# Designing an antibody against an inhibitor I9 domain

How can an antibody grip a surface where hydrophobic side chains lie among acidic residues and polar loops? Burying nonpolar surface is generally favorable, but polar groups stripped of water need new partners. This problem faced an antibody Fv directed at an inhibitor I9 domain-containing protein from Ustilaginomycotina.

Target: MKPYMVIFRDGAPQASIDAQIADIEGKGGKVTHKYNSSIMRGFAATIPDDHAQTLRAVSEGGKHEHIEYIEPDSEVRTQ

Starting Fv: VH: QVQLQESGPGLVQPSQSLSITCTVSGFKDTNYVVHWVRQSPGKGLEWLGVILSRGSTHYNAAFISRLSISKDNSKSQVFFKMNSLQTNDTAIYFCVRISRGTFGLDYWGQGTLVTVSA VL: DVLMTQTPLSLPVSLGDQASISCRSSQTIDEDDDIHLLEWYLQKPGQSPKLLIYKVSNRLSGVPDRFSGSGSGTDFTLKISRVEAADLGVYYCFQLGKDELTFGGGTKLEIK

Backbone model:
């Protein structure tokens, strides 16, 4: 169970964001903060590691329709 | 290595347009968010706008009437255009990529000085 | 618009002193009251700004623990417990919790 940021693509419907929150909380996670600026939409949550890995894999492959990326709630640098 | 490099005209006359190209290298994908920031002695750091990974833009309200940001993901380039320059637009212009984990302005270009002078 | 006001504009110190820099916003900078998207940057002469602190109090990897950030609502503070020569330069706060992102005016940390 670790903290993550889940960031959504431009134009993601609020209903899709809300559904992802419900999915995470249904699997034992907890949403801790919501981001709702016009340039940044998503949330911070604690997420079970296996669930986070699944979501991250789908998102990084570009296969998730609405999630732009998921990262640990900490610094991440591209090499 | 992640690198951003601005290429601009240096000198611009009043009422002319400014075009700056930001070339982004060292990323594994082309879906990146780029902010534009300028720095001047009189105003310090000013955020100008952002282009999101899919091309949506958001601008500082003071600049929205004359600012346009676009991108070409196939060339890893972001384009900054500002119309109707005046002498108080003289500044160092930066393109900046955010860190995905912090939302910090963490990958800065070296900056390009733009001087607006008659 | 969210105006970010930094004080002082200039902060002369001796090495080893504690330094304290204030950043005040004209309005609250997020929807919720527990997490604020407020950052601190250091710009050394001839360099681009570098991120030190994100989300008010989280140090970027490699930032010494003598740097600490705090605050909530509209009032935010950066403290340096023991100033070193490497800490000299201009500090900026930056908010990204609202639609328009804004920097503070800067605080120059310099030797007495």

All structures and changes in binding described here were computed, not measured. Binder residues are labeled heavy or light, and all others belong to the target. Numbering is sequential along each chain.

## Trial 1

Heavy S56G removed a CDR-H2 side chain from a position hydrogen-bonded to target Asp10. Its predicted effect on binding was neutral, and the starting design remained the running best. Glycine only grazed Asp10, while heavy Phe103 gained contact with target Tyr69. The serine's bond was perhaps worth little, or its loss was offset.

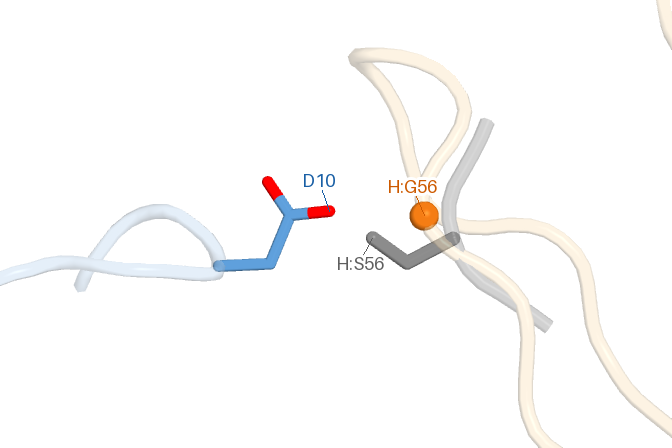
Heavy S56G beside target Asp10, with the old side chain gray, the new residue orange and the target blue. In every panel, a dashed line is a polar contact in that particular model; a bond that most other predictions lack is treated as absent in the text.

## Trial 2

Heavy R54K and D106E changed residues near like charges, target Arg9 and Glu75 respectively. Light S61V and D99Y replaced hydrogen-bond partners of Glu75 and Ser38. When these entered the running best, predicted binding weakened, and they were dropped.

The pose shifted, and heavy Lys54 still faced Arg9. Light Tyr99 lay against Ser38 and Ile39 without the aspartate's hydrogen bonds, and the other two positions lost steady contact. Losing polar bonds may have outweighed the new contacts.

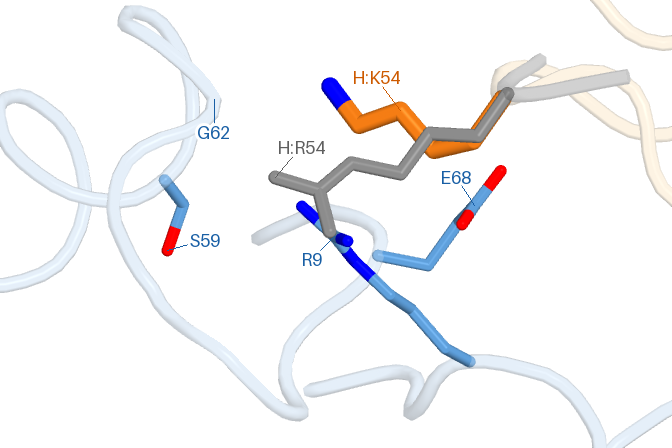
Heavy R54K near target Arg9 and Glu68, with the old binder laid onto the new pose.

## Trial 3

Heavy R54Y, S56N and T102Y changed residues touching target Arg9, Asp10 and Glu75, and light S61H changed another Glu75 partner. Introducing them left predicted affinity about unchanged, and none was kept. Heavy Tyr54 met Arg9 without repulsion and heavy Asn56 preserved the Asp10 bond, but both Glu75 contacts faded. Gains and losses may have canceled.

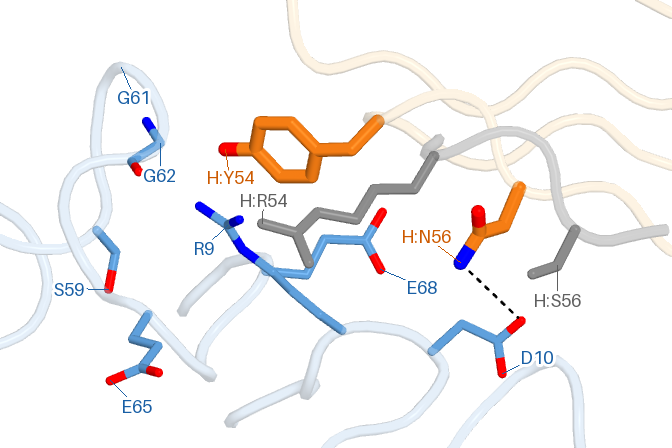
Heavy R54Y and S56N near target Arg9 and Asp10.

## Trial 4

Heavy T102Y, now alone, enlarged a CDR-H3 residue resting on target Glu75. Computed binding was essentially unaltered, so threonine stayed. In a shifted pose, the ring lay on Val76 and Arg77, apparently trading one contact for others of similar worth.

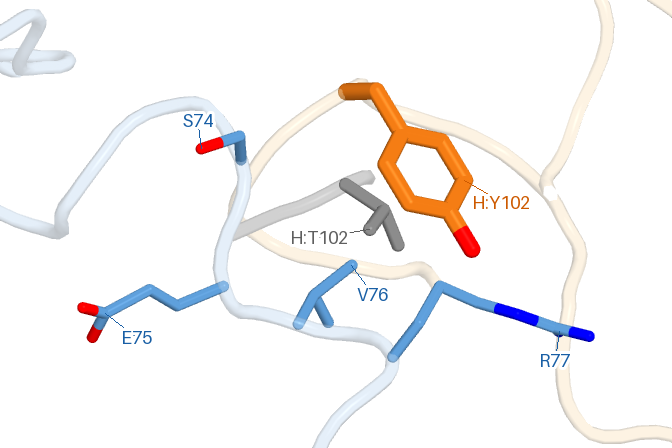
Heavy T102Y near target Glu75, Val76 and Arg77.

## Trial 5

Light I35L moved the branch point of a CDR-L1 side chain touching target His33. The binder was predicted to be about as potent as the running best, which stood. Leucine reached both His33 and Tyr35, while heavy Val50 lost contact with Ile39. This spot seemed to accept either aliphatic shape.

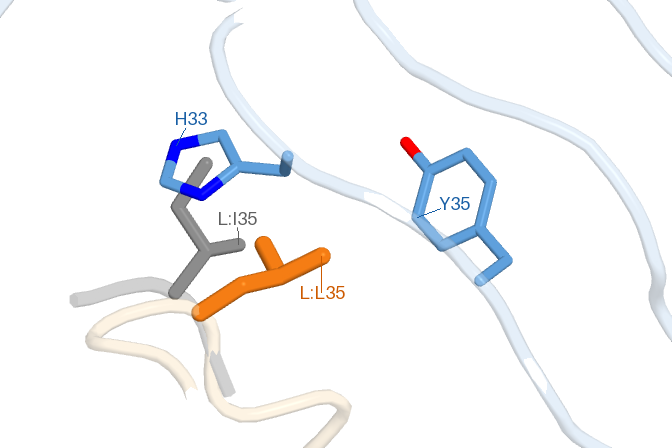
Light I35L beside target His33 and Tyr35.

## Trial 6

Heavy V33Q and light D33G changed residues without steady target contact. With them came heavy H58Y, where histidine touched Ile39 and bonded to the Ser38 backbone, and light I35V, next to His33. Under these mutations, predicted affinity rose, and all four entered the running best.

The pose shifted, and heavy Gln33 hydrogen-bonded to the Ile39 backbone, which a valine side chain cannot do. Heavy Tyr58 lay against Ser38 and Ile39, light Val35 still met His33, and light Lys98 replaced light Asp99 as a partner of the Ser38 backbone. Better pairing with this target loop plausibly helped, though no mutation was isolated.

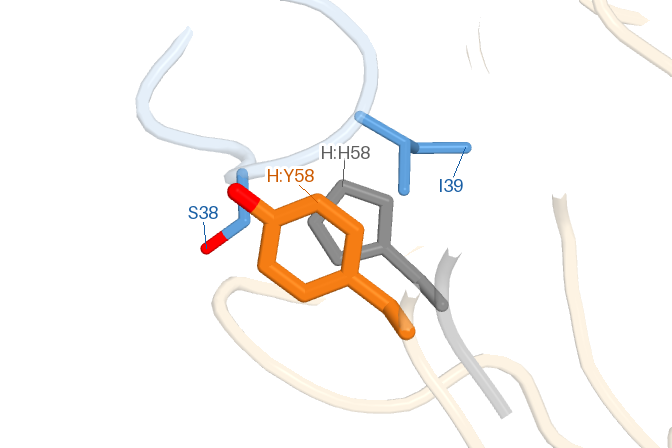
Heavy H58Y beside target Ser38 and Ile39.

## Trial 7

Heavy I98T put a smaller, polar residue where CDR-H3 touched target Met40. Its predicted effect on binding was detrimental, so isoleucine stayed. Threonine made no steady contact, the pose moved, and heavy Phe103 lost target Tyr35. Met40 probably needed the larger nonpolar neighbor.

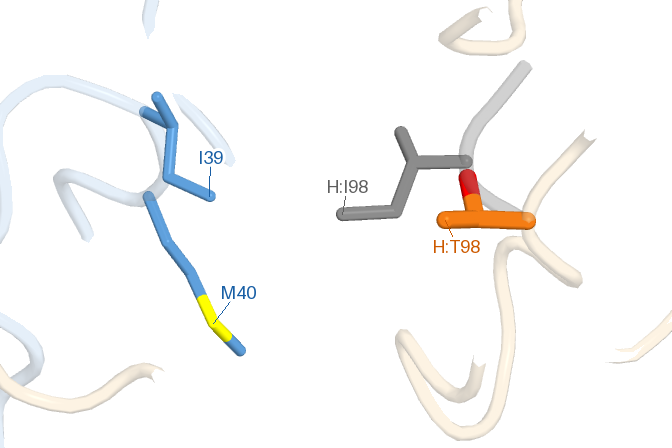
Heavy I98T near target Ile39 and Met40.

## Trial 8

Light L96I reshaped a CDR-L3 residue that only brushed target Ile39. When it was introduced, modelled binding improved, and it was carried forward. Isoleucine made only glancing contact with Ser37, so the contacts did not explain the gain.

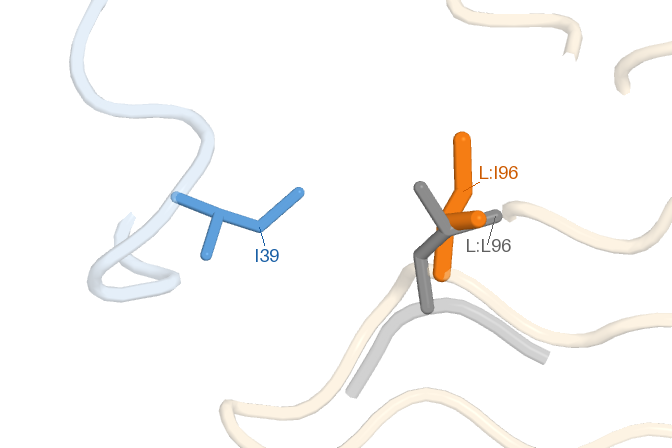
Light L96I near target Ile39.

## Trial 9

Heavy Y58T removed the CDR-H2 ring lying on target Ser38 and Ile39. Introducing it left predicted affinity about the same, and tyrosine was retained. Threonine scarcely reached Ser38, while light Tyr54 gained contact with Ser74. The ring therefore seemed dispensable, despite having arrived in a favorable group.

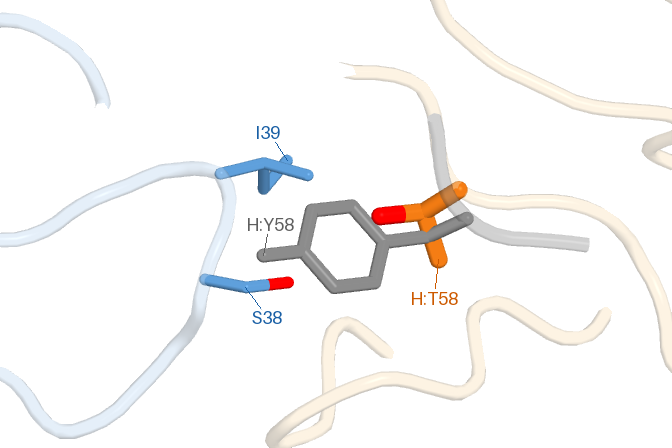
Heavy Y58T beside target Ser38 and Ile39.

## Trial 10

Light G97P replaced a CDR-L3 glycine in faint contact with target Ser37. Computed binding was weaker, and glycine stayed. Proline had no steady contact, and heavy Gly55 and Ser56 lost their backbone bonds to Asp10. Proline restricts the backbone and lacks an amide hydrogen, so it may have disturbed how the Fv sat.

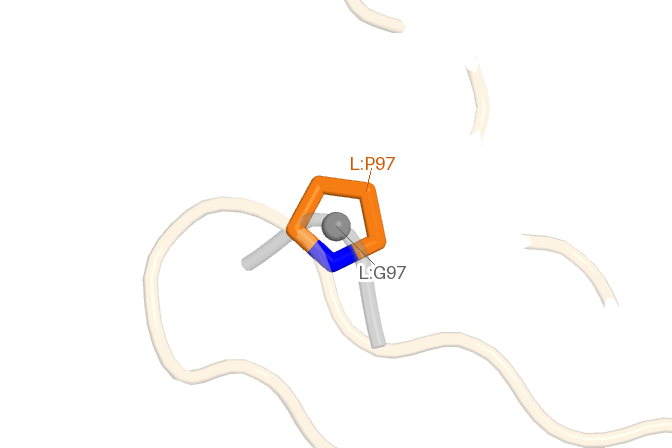
Light G97P, with no target residue close enough to be drawn.

## Trial 11

Heavy Q33Y replaced the glutamine bonded to target Ile39, and heavy F103I the ring on Ile7 and Met40. Light D32Y changed a residue without steady contact, and light L101W one touching Ile39. Together they were predicted to make the binder far less potent, and were discarded.

Heavy Tyr33 lost the hydrogen bond, heavy Ile103 met Tyr35 and Met40 but not Ile7, and CDR-H2 loosened around Asp10. These losses probably outweighed the contacts of light Tyr32 with target Lys34 and Asn36.

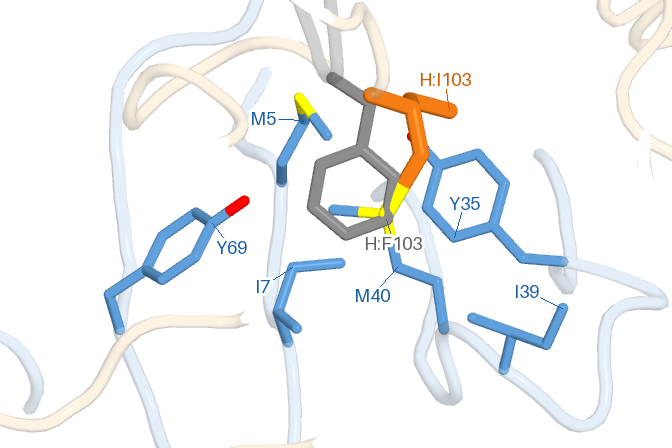
Heavy F103I among target Ile7, Tyr35 and Met40.

## Trial 12

Heavy N31S changed a neighbor of target Glu68, heavy Q33D the partner of Ile39, heavy F103L the ring on Ile7 and Met40, and light V35E a neighbor of His33. Under these mutations, predicted affinity fell sharply, and none was kept. The complex could not be modelled reliably, so no contacts could explain the fall. Adding carboxylates against an acid-rich site may have contributed.

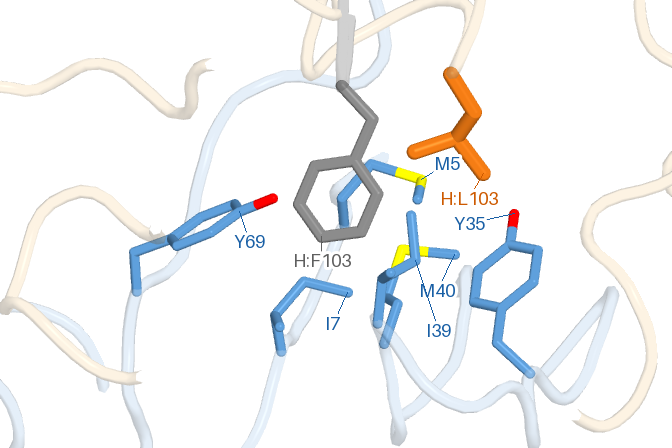
Heavy F103L with target Ile7, Tyr35 and Met40.

## Trial 13

Light L37M placed a more flexible side chain where CDR-L1 touched target Tyr35. Its predicted effect was neutral, so leucine stayed. Methionine also reached Met40, but the cost of ordering it may have absorbed any benefit.

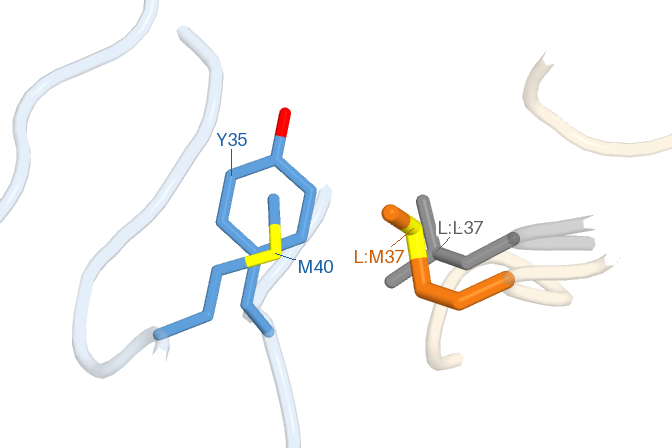
Light L37M beside target Tyr35 and Met40.

## Trial 14

Heavy F103G removed the ring on target Ile7 and Met40, and light L37V shortened the neighbor of Tyr35. Heavy Y107F and light S61T changed residues that by now had little contact. When all four were introduced, predicted binding weakened, and the running best stood.

Light Val37 touched Tyr35 and Met40, but heavy Gly103 hardly reached the target, and the shifted pose cost CDR-H2 bonds to Asp10. Uncovering the hydrophobic patch was a likely contributor.

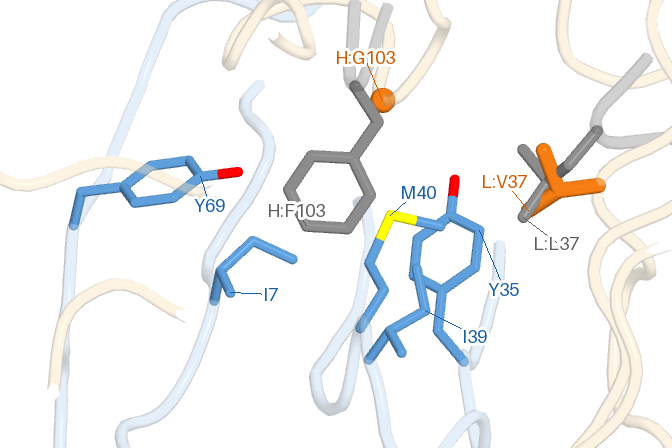
Heavy F103G and light L37V near target Ile7, Tyr35 and Met40.

## Trial 15

Heavy R54E reversed a charge near target Arg9, at a residue bonded to Asp10 and Glu65. Heavy R100W replaced a partner of Tyr69 and Glu71, heavy Y107K a residue without steady contact, and light V35L the neighbor of His33. Introducing them decreased predicted affinity, and they were dropped.

Heavy Glu54 escaped the repulsion but lost its hydrogen bonds. Heavy Trp100 lay on Ile7, Glu68 and Tyr69, giving up Glu71 and the bond to Tyr69. Added packing apparently could not replace these polar contacts.

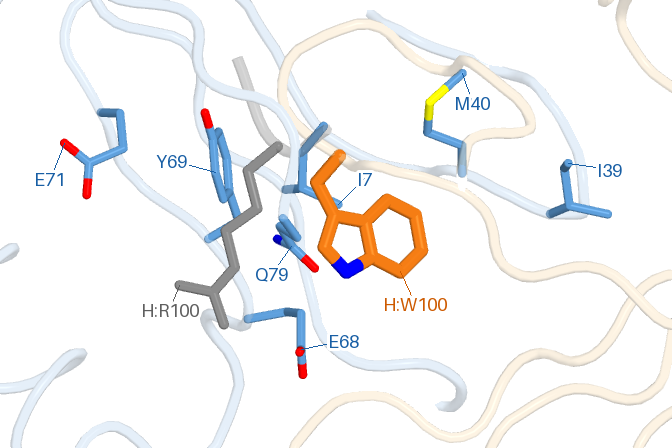
Heavy R100W near target Ile7, Glu68, Tyr69 and Glu71.

## Trial 16

Heavy G101K added a long, positive side chain where CDR-H3 skimmed target Met5, Asp73 and Glu75. Computed binding was tighter, and the mutation joined the running best. Lysine lay against Glu71 and hydrogen-bonded to Ser74. Its reach and charge probably suited this acidic stretch.

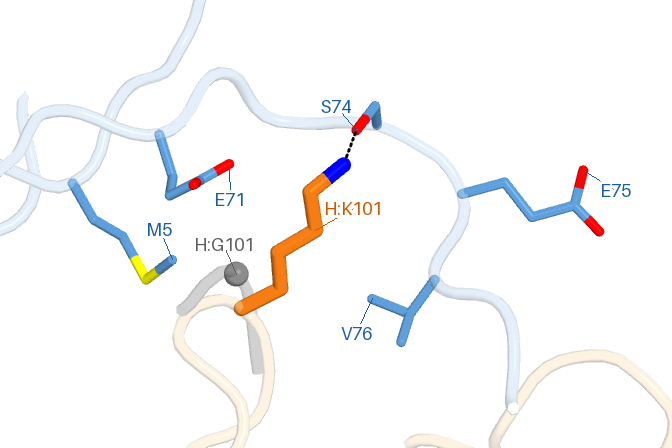
Heavy G101K near target Glu71, Ser74 and Glu75.

## Trial 17

Heavy F103L, now alone, replaced the ring that spanned target Met5, Ile7, Tyr35 and Met40. The binder was predicted to be less potent, so phenylalanine stayed. Leucine lost Ile7, and heavy Ile98 lost Met40. Isoleucine and glycine here had also missed Ile7, suggesting that the ring's reach mattered as well as its hydrophobicity.

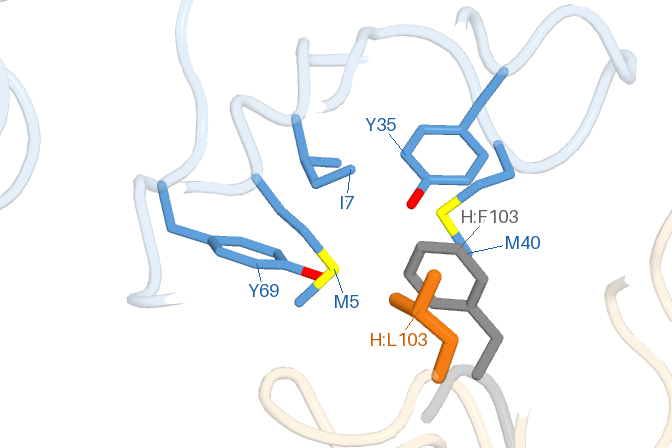
Heavy F103L among target Met5, Ile7, Tyr35 and Met40.

## Trial 18

Heavy S53A removed a hydroxyl bonded to target Asp10 and Glu68, while light G33E, L60V and S61N changed residues with little or no contact. Under these mutations, predicted affinity fell, and none was kept. The new light residues made no steady contact. Heavy Ala53 lost the serine's bonds, and heavy Arg54 and Gly55 lost theirs to Asp10, so the hydroxyl may have helped anchor CDR-H2.

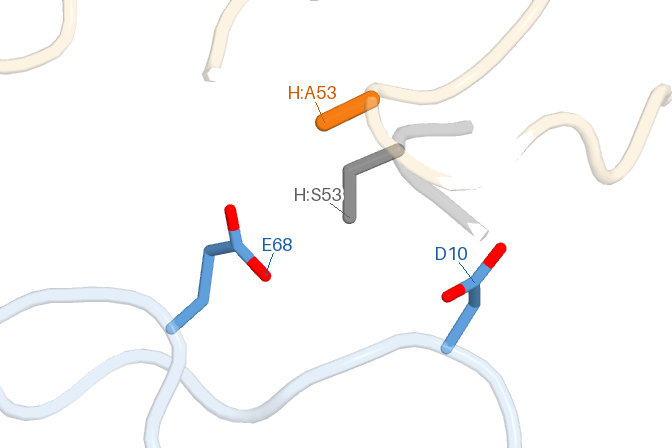
Heavy S53A beside target Asp10 and Glu68.

## The overall best design

The design from trial 16 carried heavy V33Q, H58Y and G101K with light D33G, I35V and L96I. It was predicted to bind far better than the start, with moderate confidence in its modelled interface.

Final Fv: VH: QVQLQESGPGLVQPSQSLSITCTVSGFKDTNYQVHWVRQSPGKGLEWLGVILSRGSTYYNAAFISRLSISKDNSKSQVFFKMNSLQTNDTAIYFCVRISRKTFGLDYWGQGTLVTVSA VL: DVLMTQTPLSLPVSLGDQASISCRSSQTIDEDGDVHLLEWYLQKPGQSPKLLIYKVSNRLSGVPDRFSGSGSGTDFTLKISRVEAADLGVYYCFQIGKDELTFGGGTKLEIK

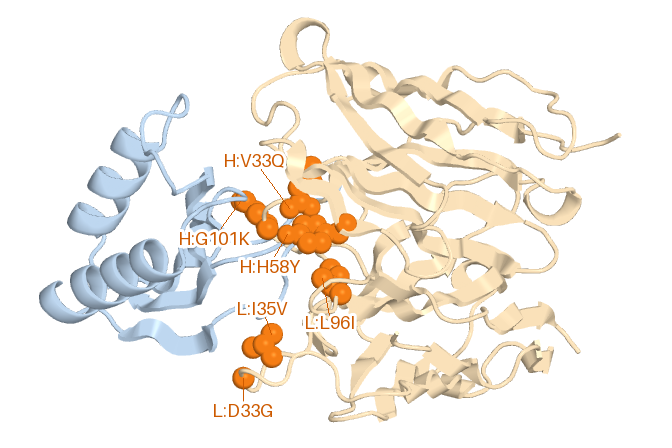
The final complex, with the target pale blue, the binder pale orange and side chains that differ from the start as orange spheres.

## What this target wants from a binder

The predictions favored a hydrophobic center, with an aromatic ring at heavy 103 across target Met5, Ile7, Tyr35 and Met40, and nonpolar heavy Ile98 beside Met40. Single mutations supported both, as they did lysine at heavy 101 near Glu71 and, for unclear reasons, isoleucine at light 96.

Around that center, they favored polar partners: heavy Gln33 for the Ile39 backbone, heavy Ser53 and the CDR-H2 backbone for Asp10, and heavy Arg100 for Glu71. This evidence came mainly from grouped mutations and was less certain. Heavy 56, 58 and 102 and light 35 and 37 tolerated the single substitutions tried.

The predictions disfavored shrinking the central hydrophobic residues, placing proline at light 97 and, more tentatively, trading the favored polar partners for aromatic bulk.